# Substitutions in a minibinder against an Acetobacteraceae DUF2147 domain-containing protein

Target, a DUF2147 domain-containing protein from Acetobacteraceae: MRVVLVAAVLAWAGAAAGQGMPTGRWLTQDRDAVIAIEPCGTALCGQIVGITLDHPDDPTPVDNMGRPQCGLTIITGAVPDGEAWAMQILDPRNGAAYRARMHVDTQGRLQVRGFIGIPLLGRTQAWTPYAGVLTPDCILPRPSSAVP

Starting minibinder: NRRLIFAPHESPDARRFYRIARAAYDALLEKARSQGPASLSEKEQEEFEELRRLIPLLEERLRREAQQ

A model of the two together, with the target as the first chain:
Amino acid sequence: MRVVLVAAVLAWAGAAAGQGMPTGRWLTQDRDAVIAIEPCGTALCGQIVGITLDHPDDPTPVDNMGRPQCGLTIITGAVPDGEAWAMQILDPRNGAAYRARMHVDTQGRLQVRGFIGIPLLGRTQAWTPYAGVLTPDCILPRPSSAVP
Amino acid sequence: NRRLIFAPHESPDARRFYRIARAAYDALLEKARSQGPASLSEKEQEEFEELRRLIPLLEERLRREAQQ
Repeated sequence: MRVVLVAAVLAWAGAAAGQGMPTGRWLTQDRDAVIAIEPCGTALCGQIVGITLDHPDDPTPVDNMGRPQCGLTIITGAVPDGEAWAMQILDPRNGAAYRARMHVDTQGRLQVRGFIGIPLLGRTQAWTPYAGVLTPDCILPRPSSAVP
Repeated sequence: NRRLIFAPHESPDARRFYRIARAAYDALLEKARSQGPASLSEKEQEEFEELRRLIPLLEERLRREAQQ
């Protein structure tokens, strides 16, 4: 392999510049959902593509309007803002939307911070890349140790 | 499910959030008073409006907690 591959790997690893694209599939911090972030028009959007059930017989989760959370868009309007991305994020439990910021850190995790007013009035989650199985019903496999 | 990124006003530390929100709001209000309302940038105006809406929610929550 040549020196060129080393440079490409460093860019993908989100070296000190922290420039990894936030697109891809992300397991949420509590491991209860997978969010797919992809282009939507001139911005990025995020949809629920995976859901962990507490028990296999539980119904799939719905939002505050009774619609399935599977396929629901929860991140909208993500555009670059400095070294991060600024967007809205939706809480499907009550339909509230919050301003948020995200960036890929040097360890390849997506840092997502939702807030009201100023970023100090917020909370941050670290989402990790998801390479496991996705199915049309959104149900994530329970017996597999698919999370790093 | 709990994939919520966080509703900050639902934080267990409402008193702390209230103090921070109040201080930030009062600082923007003082800037507008001393330098005129046009001194607030577009970002500062958005912060001001969001803080203005957040503070009553935190006050209501603190009142409910005090009435237990």

Structures and effects alike are computed rather than measured, with each effect drawn from a comparison of predicted interfaces.

## The N-terminal loop and the two helices

Combining N1Y, E50L and L54Q decreases predicted affinity relative to the starting design, which remains the current lead. Originally, loop residue N1 rests on target P61, while in helix 2, E50 forms a salt bridge with target R99 and L54 packs against target I116. The mutant cannot be placed reliably. Leucine cannot keep the salt bridge and glutamine is a more polar partner for isoleucine, but no single cause is isolated.

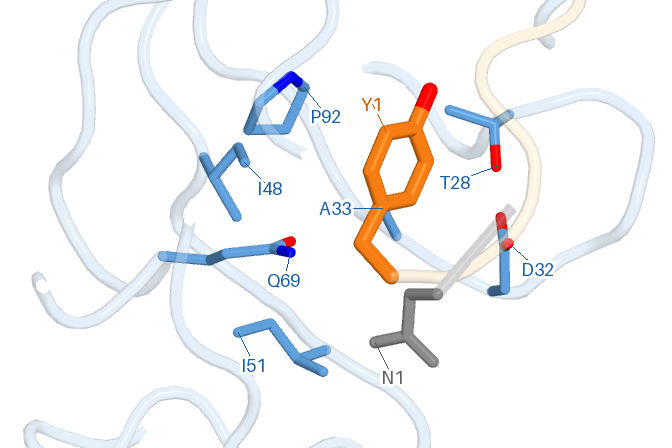
N1Y near target D32, Q69 and P92, with the old side chain gray, the new one orange and target residues blue. Throughout, dashed lines are the polar contacts of just the one model drawn; a bond that most other predictions lack is treated as absent in the text.

A21L, in helix 1, is predicted to diminish binding and is discarded. The alanine only grazes target L121, and with leucine the binding mode becomes uncertain. There may be too little room here for a larger side chain.

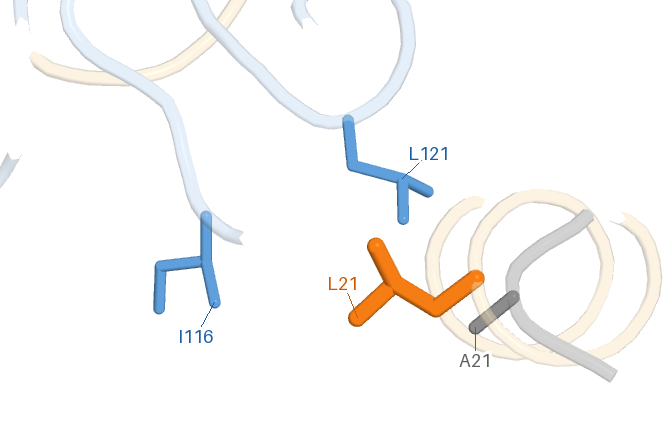
A21L, superimposed on the earlier pose, beside target I116 and L121.

Predicted affinity also decreases with P12R, F17W and E47L together. In the current lead, loop residue P12 lies at the edge of target R123, F17 in helix 1 packs against target L121, and E47 in helix 2 against target I118. No dependable complex emerges. Added positive charge near R123 or extra bulk against L121 could be responsible.

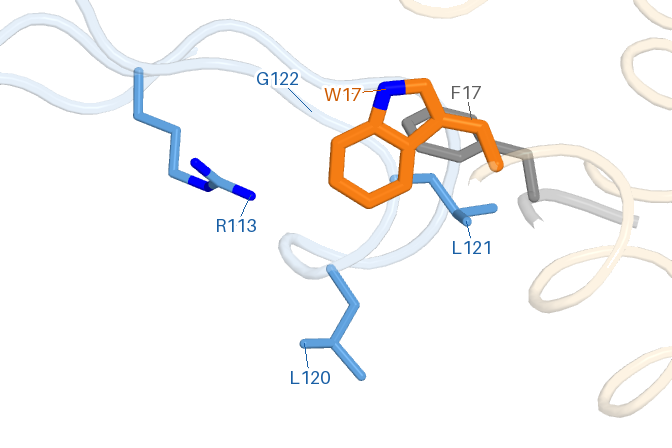
F17W among target R113, L120 and L121.

E47Q leaves predicted affinity essentially unchanged and is not adopted. The glutamate packs against target I118, whereas the glutamine only brushes it, along with target R99 and G117. The negative charge appears to contribute little.

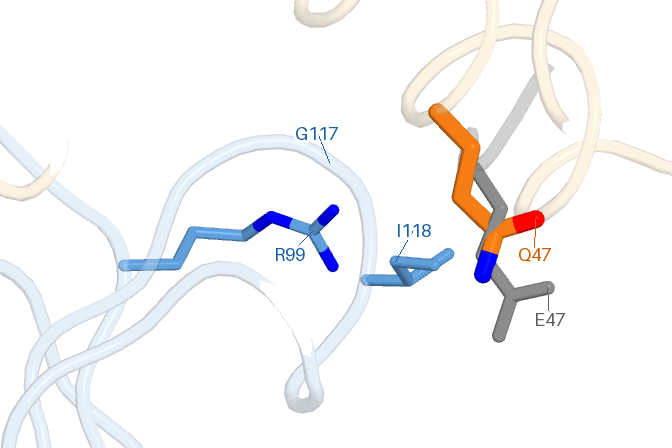
E47Q beside target R99, G117 and I118.

## The loop along the target strands

I5N is predicted to boost binding greatly, and this mutant becomes the current lead. The isoleucine makes only glancing contact with target R123 and Q125, and the asparagine adds similarly light contact with target D91, R93 and Y98.

The larger changes are nearby. The backbones of binder R3 and A7 gain hydrogen bonds to target Q125 and Y98, respectively, and binder F6 now packs against target R113. Binder P8 gives up its packing on target Y98, F115 and G122. Asparagine may suit these polar surroundings better and let the loop settle against the strands.

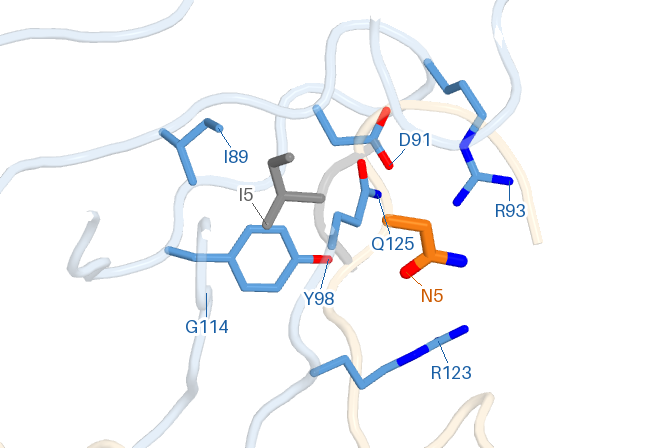
I5N among target D91, R93, Y98, R123 and Q125.

## Anchoring contacts in the helices and loop

A sharp decrease in predicted affinity follows I20D, E46K and E50K, with no trustworthy pose. In the current lead, I20 in helix 1 packs against target L120 and L121, E46 in helix 2 lies close to target R99, and E50 pairs with that arginine. Aspartate would put a charge against the leucines, and the lysines would face a like charge. Either effect could contribute.

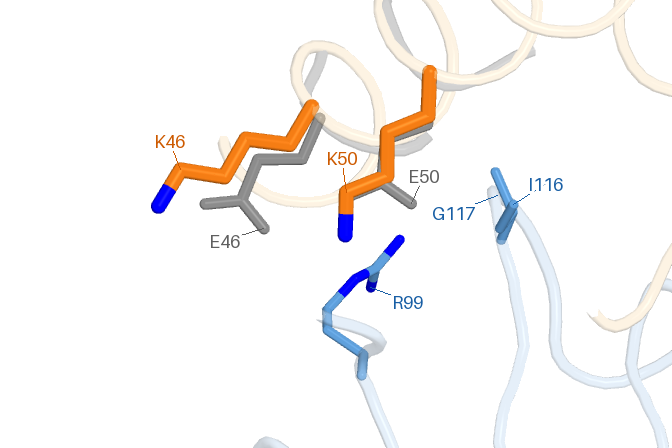
E50K and E46K, superimposed on the earlier pose, near target R99, I116 and G117.

The mutant carrying F6L, A21L and E50D is predicted to bind far more weakly, and its position is unresolved. Loop residue F6 ordinarily fills a broad site that includes target I89, Y98, V112 and G114. Leucine would cover less of it, and aspartate at binder position 50 might fall short of target R99. A21, which now packs against target L121, also takes a substitution that was unfavorable alone.

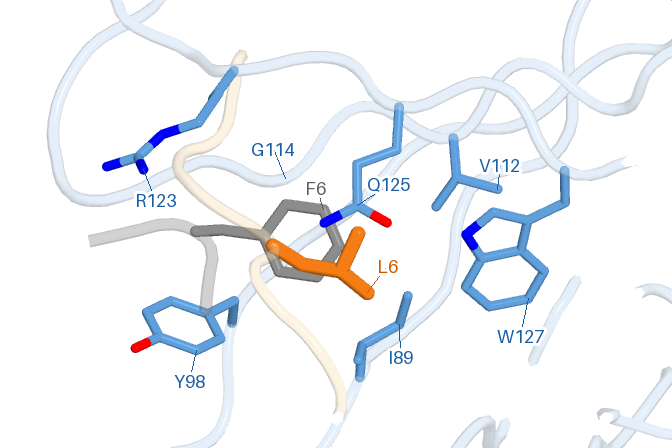
F6L in the site around target I89, Y98, V112 and G114.

N1Q, R3S and P8L together are predicted to diminish binding severely. Before substitution, N1 has no persistent contact, R3 forms a salt bridge with target D32 and a hydrogen bond to target Q69, and P8 packs against target I116 and L121. The mutant has no well-defined pose, so its effect cannot be apportioned among these loop positions.

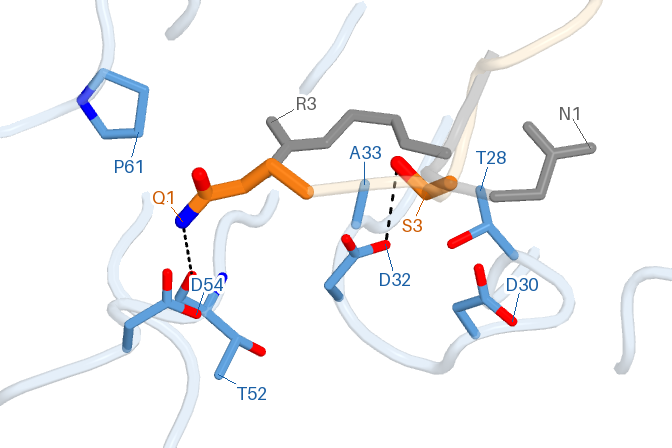
R3S and N1Q near target D30, D32, T52 and P61.

Repeating E47Q in the current lead again has no appreciable effect on predicted affinity, and the glutamate stays. Both side chains pack against target I118, which suggests that the contact depends more on their shared shape than on charge.

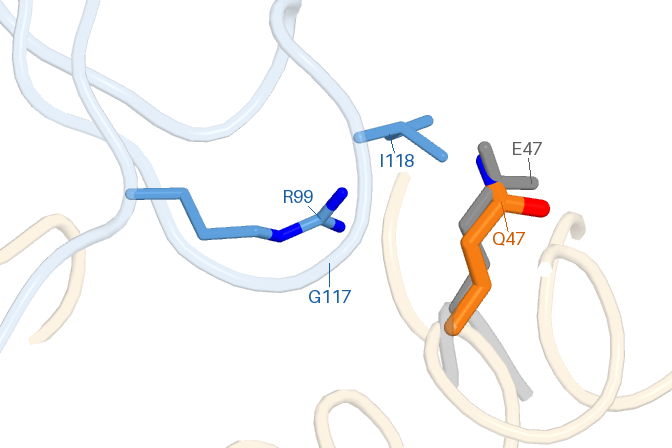
E47Q near target I118, G117 and R99.

With P8V, E10D and L54K, predicted affinity decreases steeply and the docking is unreliable. Binder P8 and L54 both normally contact target I116 and L121, while loop residue E10 just reaches target R123. Replacing proline may loosen the loop, and lysine would bring charge to a hydrophobic patch, though neither is tested alone.

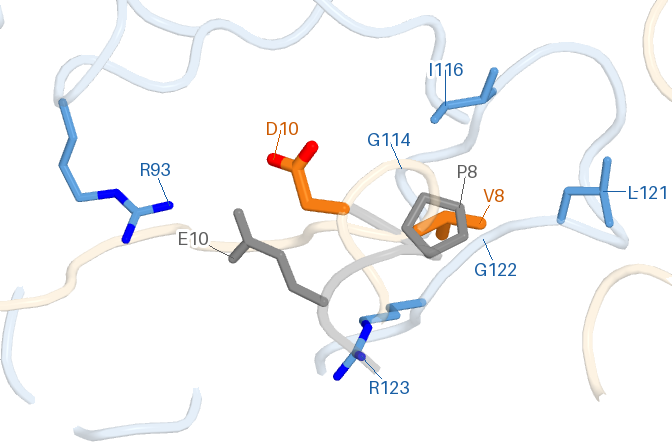
P8V and E10D near target R93, I116, L121 and R123.

## The loop tip and helix 2

R3N is predicted to diminish binding and is set aside. The arginine supplies a salt bridge to target D32, a hydrogen bond to target Q69 and a backbone hydrogen bond to target Q125. Asparagine retains only faint contact with D32 and Q125, so the likely cost is losing polar interactions with nothing in their place.

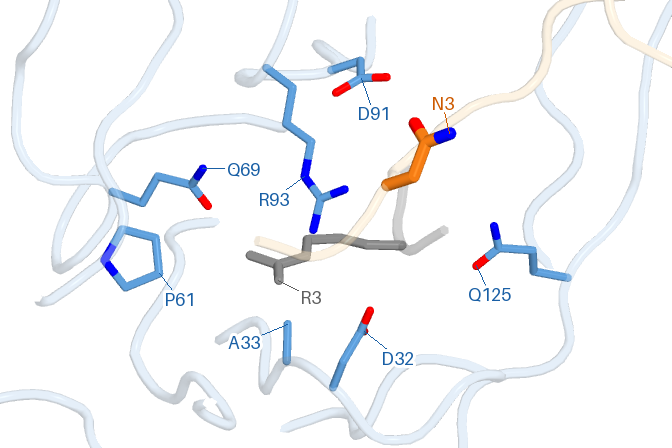
R3N beside target D32, Q69 and Q125.

Introducing N1W, P8K and E47D greatly decreases predicted affinity, leaving no convincing complex. N1 has no steady contact to lose, but P8 packs against target I116 and L121, and E47 against target I118. Lysine and the shorter aspartate may suit these nonpolar partners poorly, and the tryptophan's role is unknown.

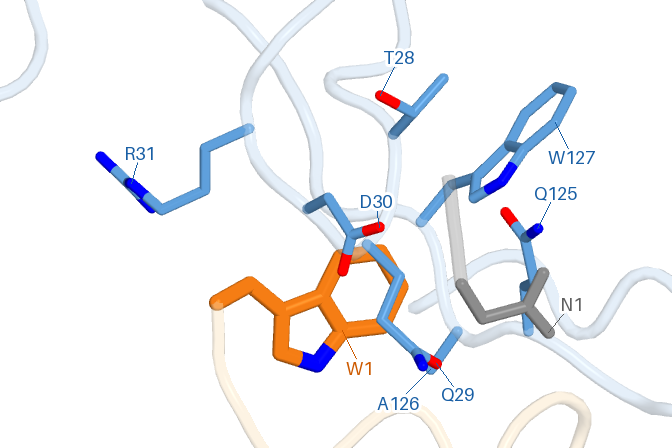
N1W, superimposed on the earlier pose, near target T28, D30 and W127.

Predicted affinity decreases with N1G, which is not kept. Unlike the unengaged asparagine, glycine makes a backbone hydrogen bond to target R93, but binder F6 loses its packing on target R113. A more flexible terminus may unsettle the loop, though the contacts give no clear explanation.

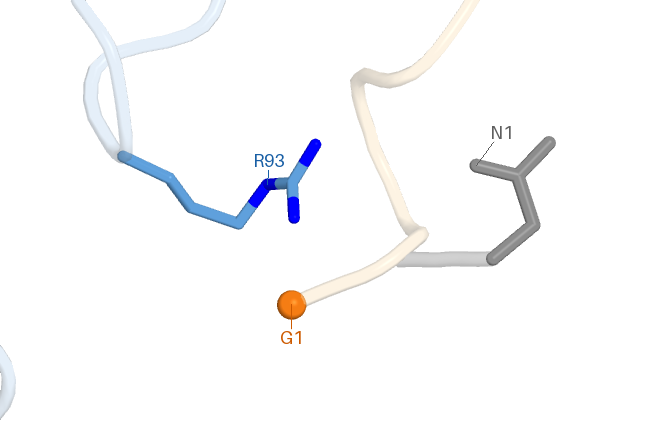
N1G beside target R93, with the old binder superimposed on the new pose.

L57I, in helix 2, is likewise predicted to diminish binding. Neither side chain contacts the target consistently, yet binder F6 loses its packing on target R113 and binder L54 on target L121. The effect is presumably indirect, perhaps because β-branched isoleucine fits the helix less well.

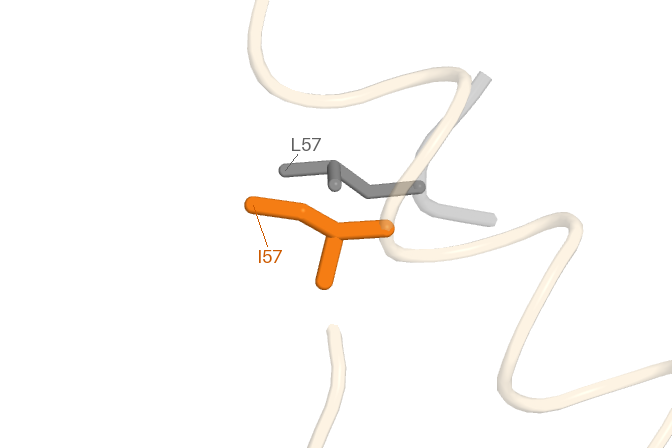
L57I, with no target residue close enough to be drawn.

Predicted affinity increases with R2I, and the substitution enters the current lead. The arginine only skims target D30, D32 and Q125. Isoleucine instead packs against target A33 and P92, while its backbone hydrogen-bonds to target Q69 and R93.

Binder N1 gains a hydrogen bond to target Q69, and the backbones of binder R3 and L4 gain bonds to target D32 and Q125, respectively. In exchange, L4 moves off target I74 and W127, and binder F6 off target V112. A hydrophobic anchor seems to hold the loop tip where its backbone can engage.

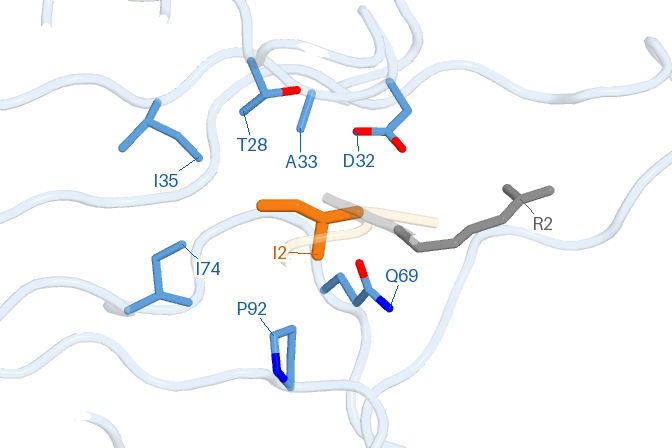
R2I near target A33, Q69 and P92, with the old binder superimposed on the new pose.

The combination of I2E, L4M and E47W is predicted to diminish binding drastically, and no pose can be assigned with confidence. Glutamate would place a charge where I2 meets target A33 and P92. Methionine replaces the leucine lying against target I89 and D91, and tryptophan adds bulk beside target I118. Any of these could be at fault.

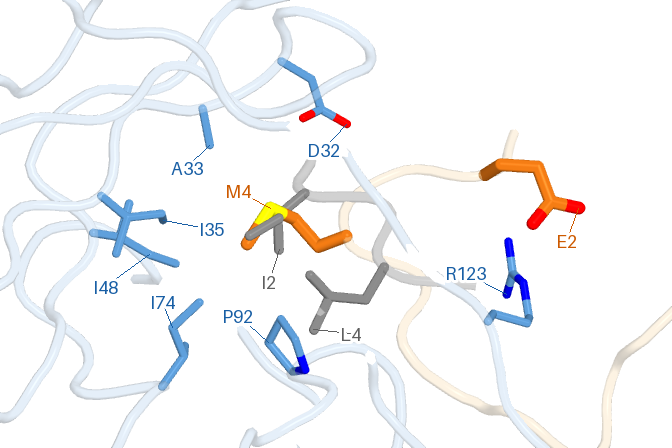
L4M and I2E near target A33, I35, I74 and P92.

N1Q, R3S and E46I together are predicted to boost binding, and all are carried into the current lead. Q1 keeps the asparagine's hydrogen bond to target Q69, exchanges packing on target P61 for R93, and pairs its backbone with that of target T52. S3 gives up the salt bridge to target D32 but hydrogen-bonds to target D30 and keeps the backbone bonds to D32 and Q125. It also removes a positive charge from beside target R93.

In helix 2, I46 packs against target R99 in place of a salt bridge, and binder E47 and L51 gain packing on target G117. Binder I2 loses its backbone bond to target Q69. No substitution can be credited individually. The earlier mutant with N1Q and R3S may have suffered from P8L, although it also lacked R2I and E46I.

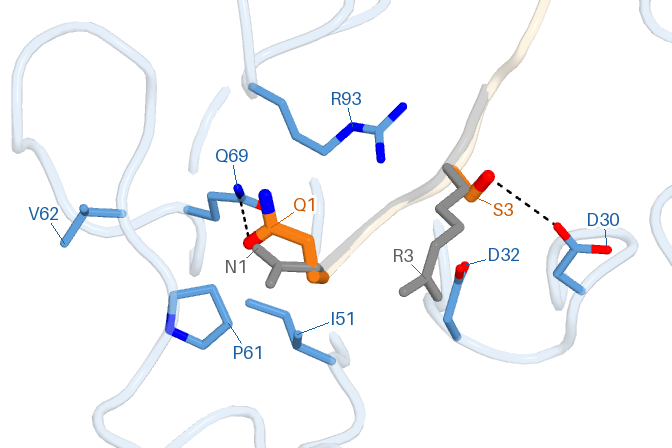
N1Q and R3S among target D30, D32, P61, Q69 and R93.

The reversion Q1N makes little difference to predicted affinity, so glutamine is retained. Asparagine preserves the contacts with target T52, Q69 and R93 and adds packing on target P61. Either amide appears to serve, which points to R3S, E46I or both as the source of the preceding gain.

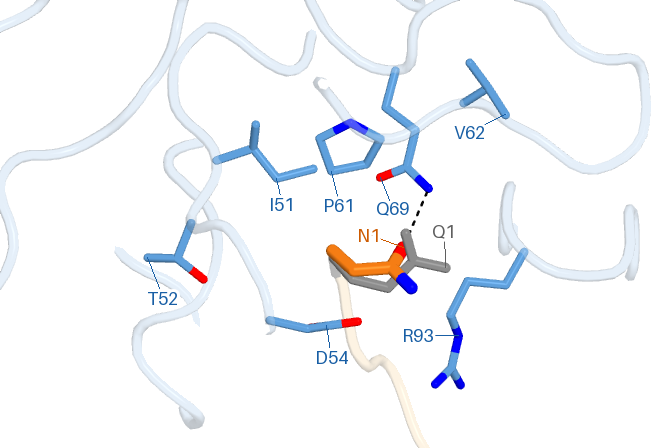
Q1N near target T52, P61, Q69 and R93.

E47Y causes a large decrease in predicted affinity and is rejected. Tyrosine keeps the glutamate's packing on target G117 and I118 and extends it to target R99, while binder A7 loses its packing on target Y98. These contacts do not readily explain so large an effect, although the ring may shift how the binder sits.

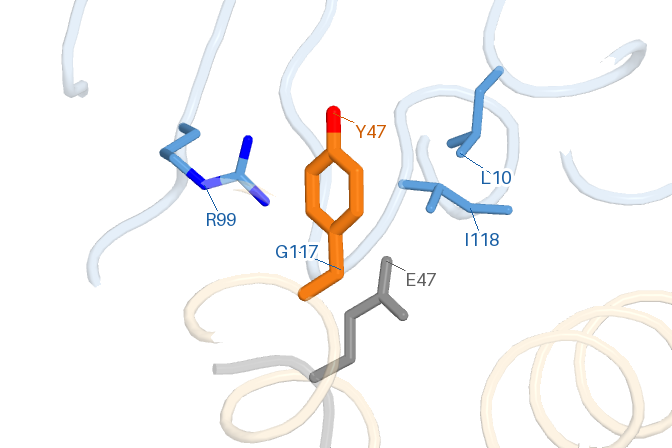
E47Y against target R99, G117 and I118.

## The assembled interface

The best design carries N1Q, R2I, R3S, I5N and E46I. Its modelled interface is confident, and its predicted affinity is far above that of the starting design.

Final sequence: QISLNFAPHESPDARRFYRIARAAYDALLEKARSQGPASLSEKEQIEFEELRRLIPLLEERLRREAQQ

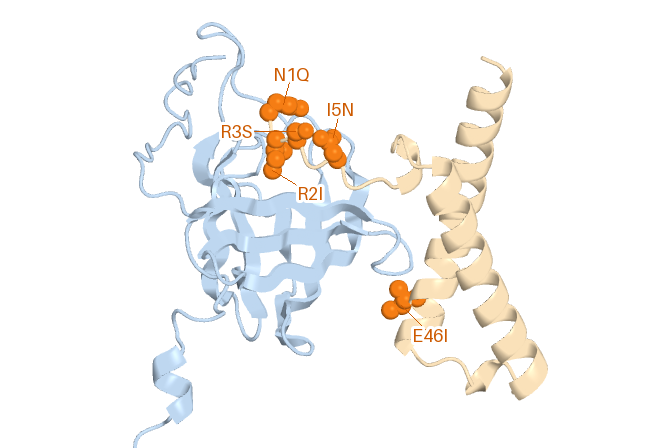
The final complex, with the target pale blue, the binder pale orange and side chains that differ from the start shown as orange spheres.

The predictions favor a loop whose backbone hydrogen-bonds along the target, notably to T52, D32, Q125 and R123. The clearest gains come from asparagine at binder position 5, amid polar residues, and isoleucine at position 2, against target A33 and P92. Position 1 accepts either amide. Serine at position 3 reaches target D30, although its benefit is not separated from that of isoleucine at position 46.

The favored design also keeps binder L4 and aromatic F6 against target I89, with F6 reaching target Y98. Binder P8, F17, I20, A21, L51 and L54 cover the nonpolar target loop from I116 to L121, and binder E50 pairs with target R99. Most of these were changed only in combination or not at all, so their individual importance is inferred. Position 47 tolerates glutamate or glutamine.

The predictions disfavor glycine at binder position 1, asparagine at 3, leucine at 21, tyrosine at 47 and isoleucine at 57. Combinations that replace P8, disturb the E50 salt bridge or put charge against the target's hydrophobic patches are also best avoided.